# A minibinder against an IclR family regulator

Target, a bacterial DNA-binding IclR family transcriptional regulator: MASAERASGLRDTVPVGAILPMTAGSAAQVLLAWEPPEAVMPLLPRCKFTGKTLAEVRRRGWAQSVAERELGVASVSAPIRDRTGRVIASISVSGPIERLGKRPGDRHAMAVVRAGQRLSGL

Starting binder, 75 residues: MEEIELDMDNVDYDKLEKQGGYLLLFIGLFIGPPDDFPKVIYISHNELKKLKAKEIKELKKKFRKEYKEYLKENQ

Here is the predicted structure of the unmutated complex.
């Protein structure tokens, strides 16, 4: 059974507008990486990633995670920006670790970054 | 393993699934401290198949507008 199919409605659950806390996963990393430090620092003790994680995301332009939100799931995420450059959303590819790898960004980051750029400025 | 192929103007969902990938969109809701922890709203792979890229941006605007209205009513 593919973990991505059972992870928090990533595939098999289709709740439009489902809400999750921004504590784990590559999408949360993207959404928090460019937020002001004063907004993010109080949140970090409850996150499964660190300020160093977020700094790396800012430097390279994408995020990845393995099993932060759901066991057996790997993901890669990239920002979607508005016309002012503000990050407004994250496009993500998630899937089983066996298929995407423990460092899915090594192979897939550029595809996901380009997808985010294509969706940006809207 | 080959790089996944994502053309957001015409996503080939069958090919992506064969490569083990599922596409998701996450929208952050930033609620001011200290009252709430920030949350994400997400749209799953199967729902994204129904949408065009332009509609995704409009969903973000809609959620932000509704949230601003919620804050006004609940002070």
């Amino acid at each position: 059974m593919a973990s991505a199919e059972r992870a928090s409605g990533l595939r098999d659950t289709v709740p439009v507008g489902a809400i999750l806390p921004m504590t784990a996963g590559s999408a949360a990393q993207v959404l928090l990486a460019w937020e002001p430090p004063e907004a993010v620092m109080p949140l970090l003790p409850r996150c499964k990633f660190t300020g160093k994680t977020l700094a790396e995301v800012r430097r390279r332009g994408w995020a990845q995670s393995v099993a932060e939100r759901e066991l057996g799931v790997a993901s890669v995420s990239a920002p979607i920006r508005d016309r002012t450059g503000r990050v407004i959303a994250s496009i993500s590819v998630s899937g089983p670790i066996e298929r995407l790898g423990k460092r899915p960004g090594d192979r897939h980051a550029m595809a996901v970054v380009r997808a985010g750029q294509r969706l940006s400025g809207l | 393993m080959e790089e996944i192929e994502l053309d957001m103007d015409n996503v080939d969902y069958d090919k992506l699934e064969k490569q083990g990938g599922y596409l998701l969109l996450f929208i952050g809701l930033f609620i001011g401290p200290p009252d709430d922890f920030p949350k994400v709203i997400y749209i799953s792979h199967n729902e994204l198949k129904k949408l065009k890229a332009k509609e995704i941006k409009e969903l973000k605007k809609k959620f932000r507008k509704e949230y601003k209205e919620y804050l006004k009513e609940n002070q």

The site offers two stretches of strand for backbone pairing. The binder's first strand runs along target S90 to S94, and its second along target A18 to L20. The binder's N-terminal loop lies across the target helix carrying R107 to L119.

Every structure and outcome here is predicted, and none rests on measurement. Each round alters the running best, at first the starting binder, and its changes are carried forward only if the variant ranks higher.

## The N-terminal loop and the first strand

Binder L6 rests on target V112 and A115, while binder Q19 grazes target R99 and L100. Do L6→W and Q19→E leave predicted binding better or worse?

Far worse. The variant cannot be placed reliably on the target, so its contacts are unknown. Tryptophan may be too bulky to lie against the helix, but the two changes cannot be separated.

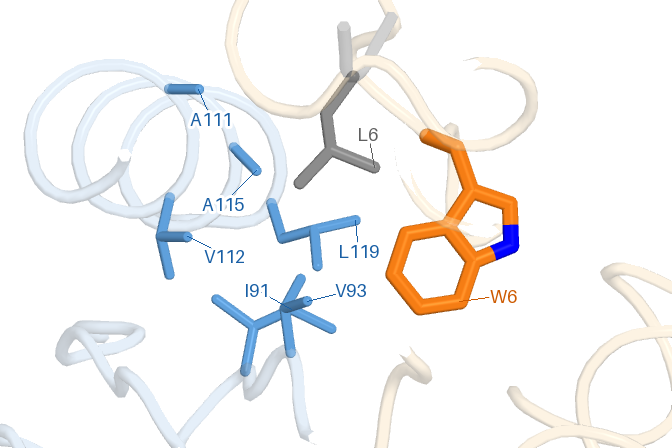
L6→W overlaid on the earlier pose, with the old side chain gray, the new one orange, and target residues including V112 and A115 blue. In every panel, a dashed line is a polar contact in that particular model; the text follows the consensus of the predictions, so the two can differ.

Binder G28 sits at the edge of contact with target L31 and I88, and binder F30 lies against target M22 and E35. How would G28→I with F30→R alter modelled engagement?

They weaken it. I28 packs against target L31 and I88 and pairs with the latter's backbone. R30 forms a salt bridge with target E35 and a hydrogen bond to the V87 backbone, but also approaches target R86. That repulsion, along with the loss of binder E3's helix contacts, may outweigh the gains.

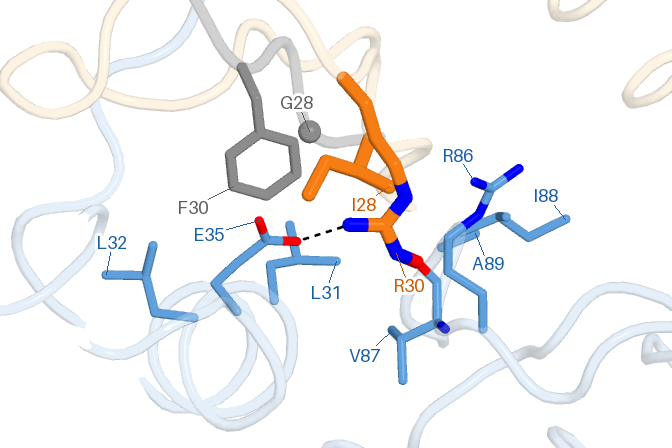
G28→I and F30→R beside target L31, E35, R86 and I88.

Binder I27 brushes target I88 and A89, and binder F30 again meets target M22 and E35. Briefly, what do I27→W and F30→V do to predicted binding?

They impair it severely. The binder adopts another pose, with W27 on target L10, R11 and D12 and V30 lacking a lasting partner. Added bulk on the strand or lost aromatic packing in the loop could each be responsible.

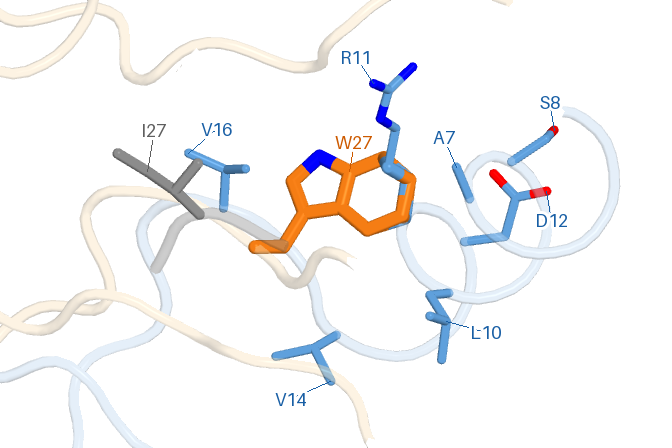
I27→W near target L10, R11 and D12, with the old binder overlaid on the new pose.

Binder K60 leans on target I88, which binder I27 only skims. Would a variant with I27→L and K60→D bind more weakly or more strongly than the running best?

More weakly, the prediction says. L27 remains peripheral and D60 forms a salt bridge with target R86, but the pose shifts and binder F37 leaves target M22, T23 and L43. The new charge pair apparently does not repay the lost packing.

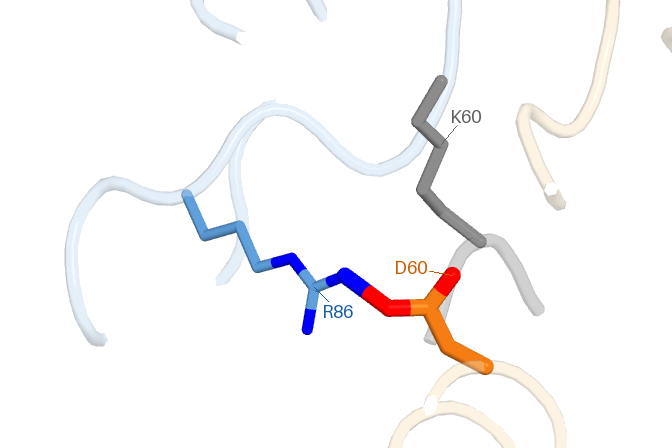
K60→D beside target R86, with the old binder overlaid on the new pose.

Binder D9 forms a salt bridge with target R118. Would you expect D9→F to loosen the binder's hold?

Yes, the modelled hold loosens greatly. F9 finds no stable contact, and binder M1 and E3 lose packing on the target helix, although the first strand gains some elsewhere. This lone change suggests that the charge pair helps tether the whole N-terminal loop.

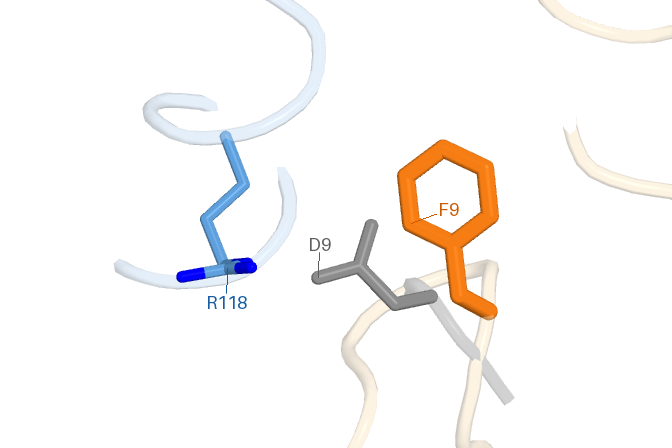
D9→F beside target R118.

Binder L24 pairs through its backbone with target S92. Does L24→E make predicted binding better or worse?

Better, and this variant becomes the running best. E24 keeps the pairing and adds a salt bridge to target R69 and a hydrogen bond to target S94. Binder Y22 and F26 also gain packing. The likely reason is that these polar surroundings offer bonds that leucine's side chain cannot make.

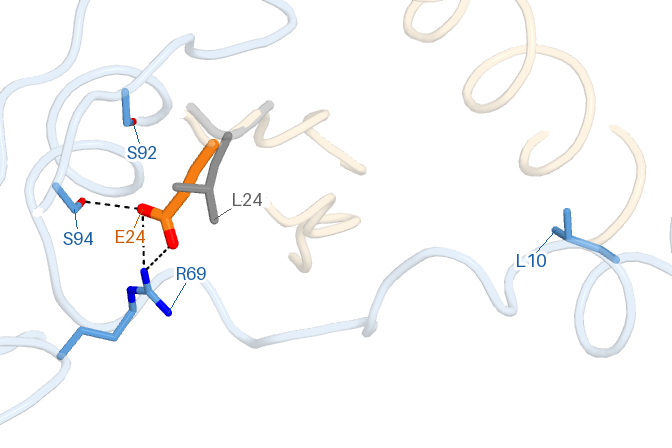
L24→E among target R69, S92 and S94.

Binder I4 nestles against target V93 and H108, with a hydrogen bond from its backbone to H108. Binder E69 has no regular target contact. How would I4→Q with E69→D affect computed engagement?

They weaken it sharply. The pose shifts, Q4 merely grazes target R114, and binder M1 lets go of target R107. Since D69 also stays clear of the target, losing the hydrophobic anchor at position 4 is the likelier cause, though it is not tested alone.

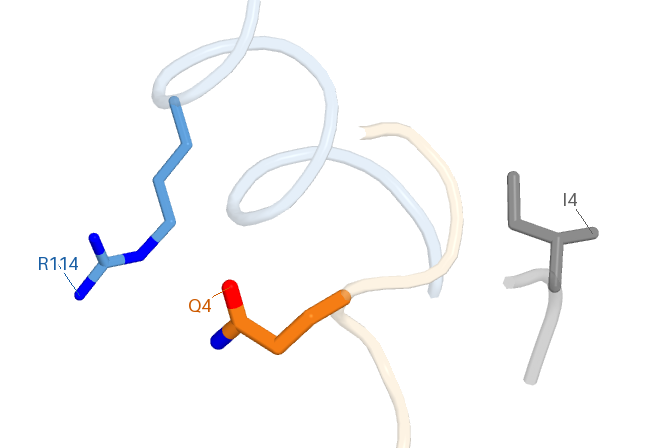
I4→Q near target R114, with the old binder overlaid on the new pose.

Binder Y22 pairs with the backbone of target S94 and lies over S94 and G95. In brief, what does Y22→R do to predicted binding?

It has little effect, and Y22 stays. R22 preserves the backbone bond but gives up the packing, and binder D36 loses a salt bridge to target R46. The pairing seems to matter more here than the aromatic ring.

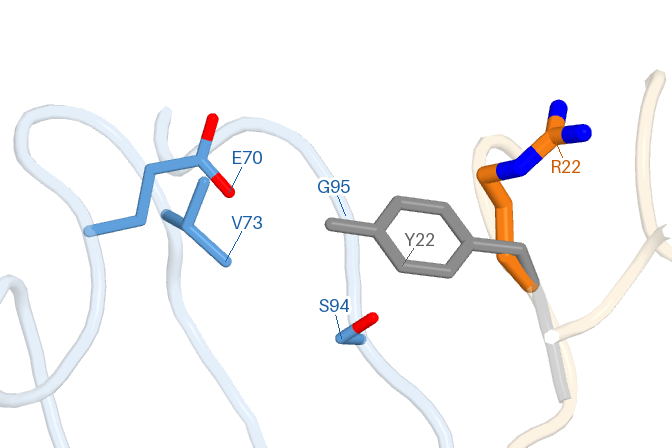
Y22→R near target E70, V73, S94 and G95.

## The second strand and its neighbours

Binder V40 pairs with the backbone of target L20 and touches L20 and M22, while binder I31 has no settled target partner. Would I31→E with V40→Q give weaker or stronger binding?

Stronger, by prediction, and both changes join E24 in the running best. Q40 retains valine's contacts, reaches target L31 and hydrogen-bonds to the backbone of target P21. E31 shows no consistent contact at this stage. Glutamine's reach may help, but neither change can take sole credit.

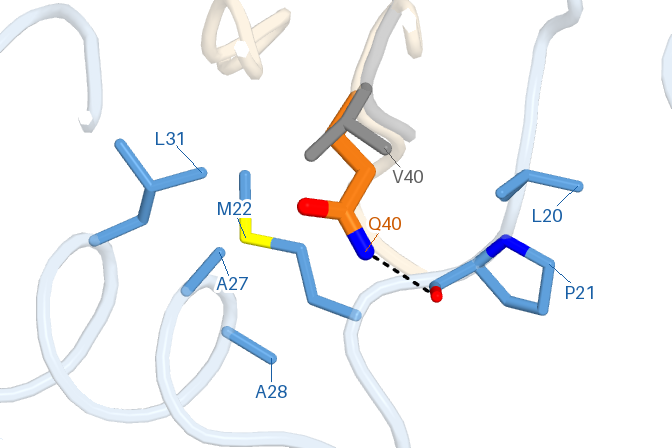
V40→Q among target L20, P21, M22 and L31.

Binder L16 lightly touches target V93. Binder F26 pairs with target S90 and packs against target A27, R69 and S92. Would you expect L16→R with F26→N to loosen the hold?

Yes, the predicted hold is far looser. The binder settles differently, with R16 on target I19 and N26 paired to target G17. Both changes replace hydrophobic side chains with polar ones, which may disturb the binder's own core as well as the interface.

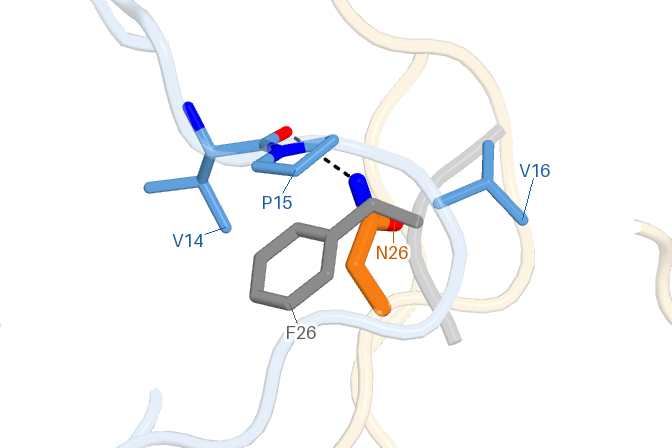
F26→N near target V14, P15 and V16, with the old binder overlaid on the new pose.

Binder Q40 and Y42 pair with the backbones of target L20 and A18, respectively, and both rest on L20. Do Q40→P and Y42→R leave modelled binding better or worse?

Much worse. In a shifted pose, P40 only skims target L20 and R69, and R42 has no lasting contact. Proline lacks the backbone NH used in strand pairing, a plausible cause, though the arginine may contribute.

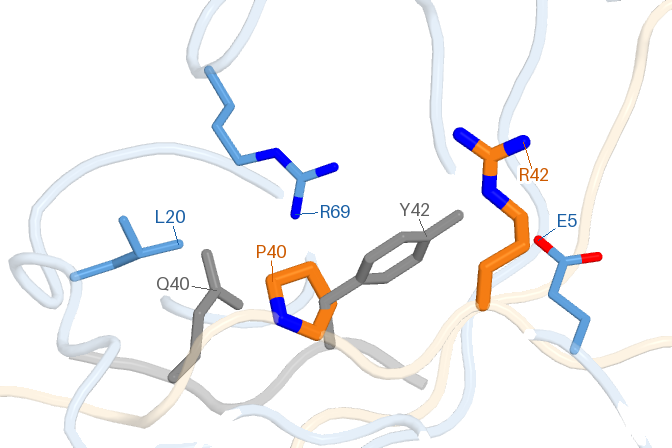
Q40→P and Y42→R with target E5, L20 and R69, the old binder overlaid on the new pose.

Binder K39 lies against target I19, and binder I41 against target G17. How would K39→F with I41→W alter predicted engagement?

They weaken it greatly. The pose is rearranged, putting F39 on target I91, V93 and A115 and W41 on target A89. The aromatics may draw the second strand toward hydrophobic surface normally covered by the first strand and N-terminal loop.

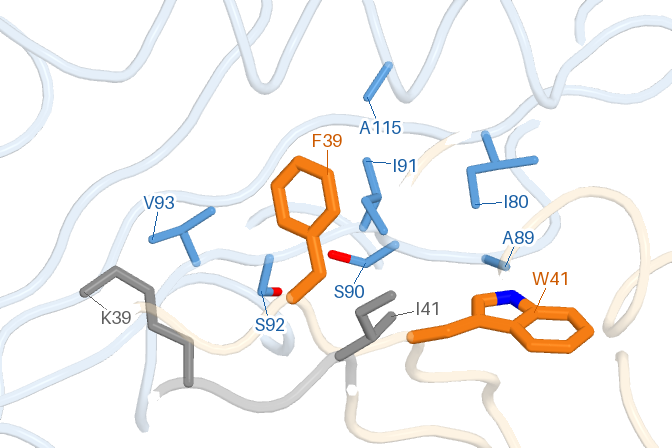
K39→F and I41→W near target A89, I91, V93 and A115, with the old binder overlaid on the new pose.

Binder Y22 pairs with target S94 and covers G95, while binder E47 just reaches target P15. Briefly, what do Y22→A and E47→L mean for computed binding?

They impair it badly. The binder docks differently, with A22 faintly touching target I19, L20 and M22, and L47 on target I88. Arginine is tolerated at 22, so losing the ring is probably not enough to explain this. Alanine may support the strand poorly, or the new leucine may favor a competing pose.

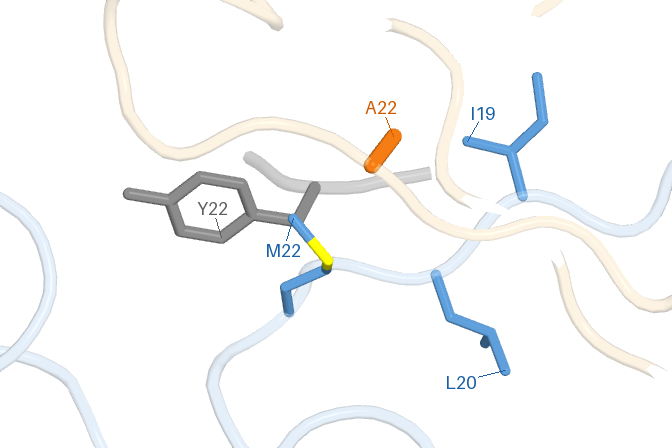
Y22→A near target I19, L20 and M22, with the old binder overlaid on the new pose.

Binder Q40 fits against target L20, M22 and L31 and bonds to the L20 and P21 backbones. Would the Q40→R variant bind more weakly or more strongly?

Far more weakly, as modelled. R40 keeps those contacts and adds a hydrogen bond to the backbone of target A24, but brings its charge near target R69. The pose shifts and binder E3 loses its helix contacts. A positive charge in this largely hydrophobic spot probably costs more than the extra bond returns.

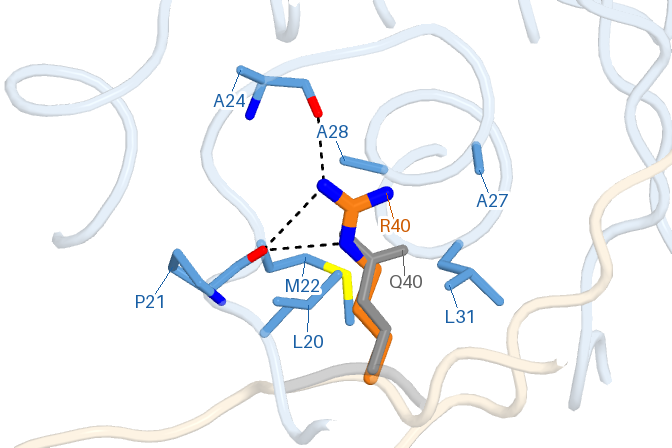
Q40→R among target L20, P21, M22, A24 and L31.

Binder L25 makes only glancing contact with target I80, S90 and I91. Would you expect L25→A to loosen the hold?

Yes, it is predicted to loosen. A25 still grazes target S90 and I91, but binder F26 loses packing on target S92, and binder Y42 trades target L20 for V14. Leucine may brace the strands despite touching the target so little.

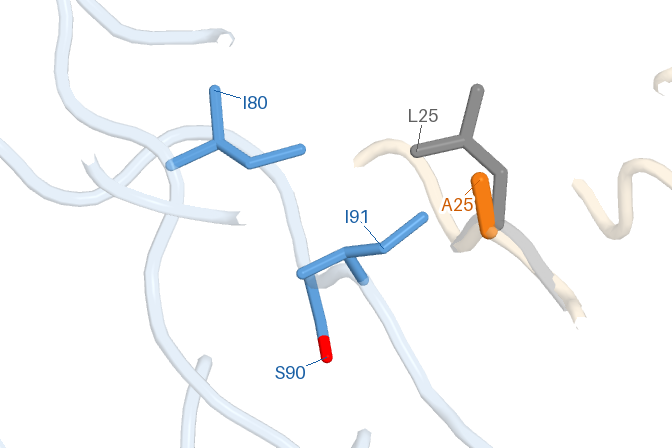
L25→A near target I80, S90 and I91.

Binder K39 rests on target I19. Does K39→Y leave predicted binding better or worse than the running best?

Far worse. Y39 lands on target I91, V93, V112 and A115 in a different pose, much as phenylalanine does. One aromatic at 39 is thus enough to move the modelled binder, perhaps by favoring that competing hydrophobic patch.

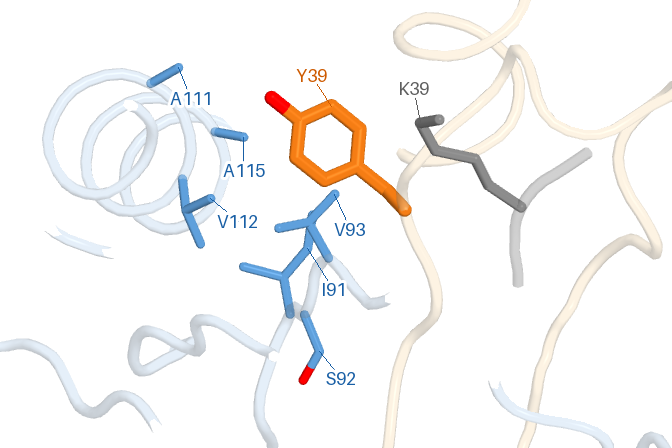
K39→Y near target I91, V93, V112 and A115, with the old binder overlaid on the new pose.

## The strands and their flanking helices

In the running best, binder E24 pairs with target S92 and hydrogen-bonds to S94. Binder K60 touches target I80 and I88 and bonds to the backbone of target L119. How would E24→R with K60→I affect modelled engagement?

They strengthen it, and both are carried forward. R24 keeps the pairing, lies on target S94 and forms a salt bridge with target E70, despite the nearby R69. I60 packs against target I80, A89 and L122. The target's adjacent opposite charges may accommodate either charge at 24, while isoleucine suits its nonpolar surroundings. Each change's share of the gain is unknown.

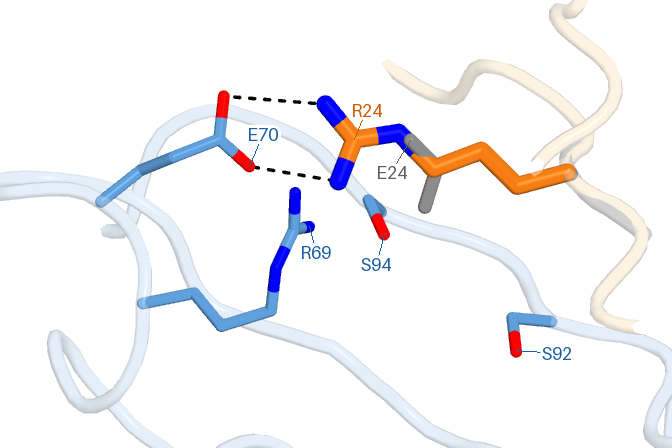
E24→R among target R69, E70, S92 and S94.

Binder Q19 brushes target R99 and L100. Binder F26 pairs with target S90 and lies on target A27 and S92. In short, what do Q19→D and F26→D do to predicted binding?

They have little net effect, and neither is kept. D19 forms a salt bridge with target R99, and D26 retains the contacts with target S90 and A27, but binder I4 leaves target V93 and H108. Gains and losses may cancel. A ring at 26 appears dispensable in this setting, so its loss need not explain the earlier round with asparagine.

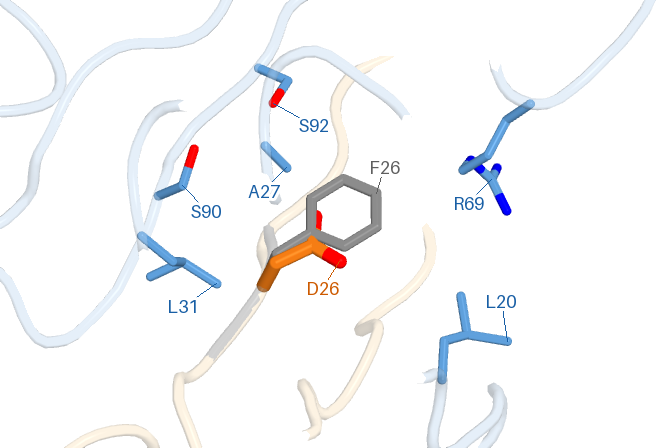
F26→D near target A27, R69, S90 and S92.

Binder E2 skims target R107 and H108. Binder Q40 still meets target L20, M22 and L31 and bonds to the P21 backbone. Would E2→T with Q40→I give weaker or stronger binding?

Probably neither: the predictions are roughly equal, and the running best stands. T2 remains marginal. I40 keeps the pairing with target L20 and packs against target M22, A28 and L31. Hydrophobic packing can apparently stand in for glutamine's side-chain hydrogen bond.

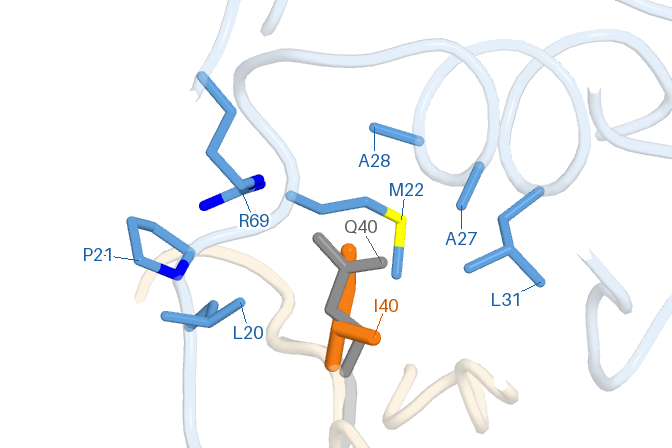
Q40→I among target L20, M22, A28 and L31.

## The whole interface

The best design overall is: MEEIELDMDNVDYDKLEKQGGYLRLFIGLFEGPPDDFPKQIYISHNELKKLKAKEIKELIKKFRKEYKEYLKENQ

It differs from the start by L24→R, I31→E, V40→Q and K60→I. It ranks far above the start in predicted binding, and its interface is modelled with confidence. In this complex, binder E31 forms a salt bridge with target R86.

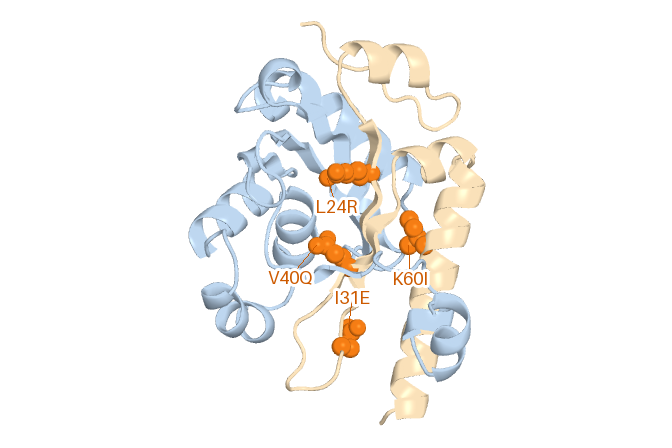
The final complex, with the target pale blue, the binder pale orange and the side chains that differ from the start as orange spheres.

The predictions favor a binder that pairs with both target strands: binder positions 22, 24, 26 and 28 along target S94 to I88, and 38, 40 and 42 along target M22 to A18. Position 24 suits a long charged side chain that reaches target R69 or E70. Position 40 suits an uncharged one, glutamine or isoleucine. Position 22 accepts tyrosine or arginine, and 25 does better with leucine than alanine.

Around the strands, the favored designs keep hydrophobic binder I4 and L6 against the target helix, an acid at 9 facing target R118, and binder F30 and F37 against target M22. The best also places a nonpolar residue at 60 beside target I80 and L122. Of these, only position 9 is tested alone.

The predictions argue against aromatics at binder positions 9 and 39 and arginine at 40. With the caution due to paired changes, they also disfavor proline at 40, glutamine at 4, and tryptophan at 6, 27 or 41. They seldom reward a new contact that comes at the cost of the established pose.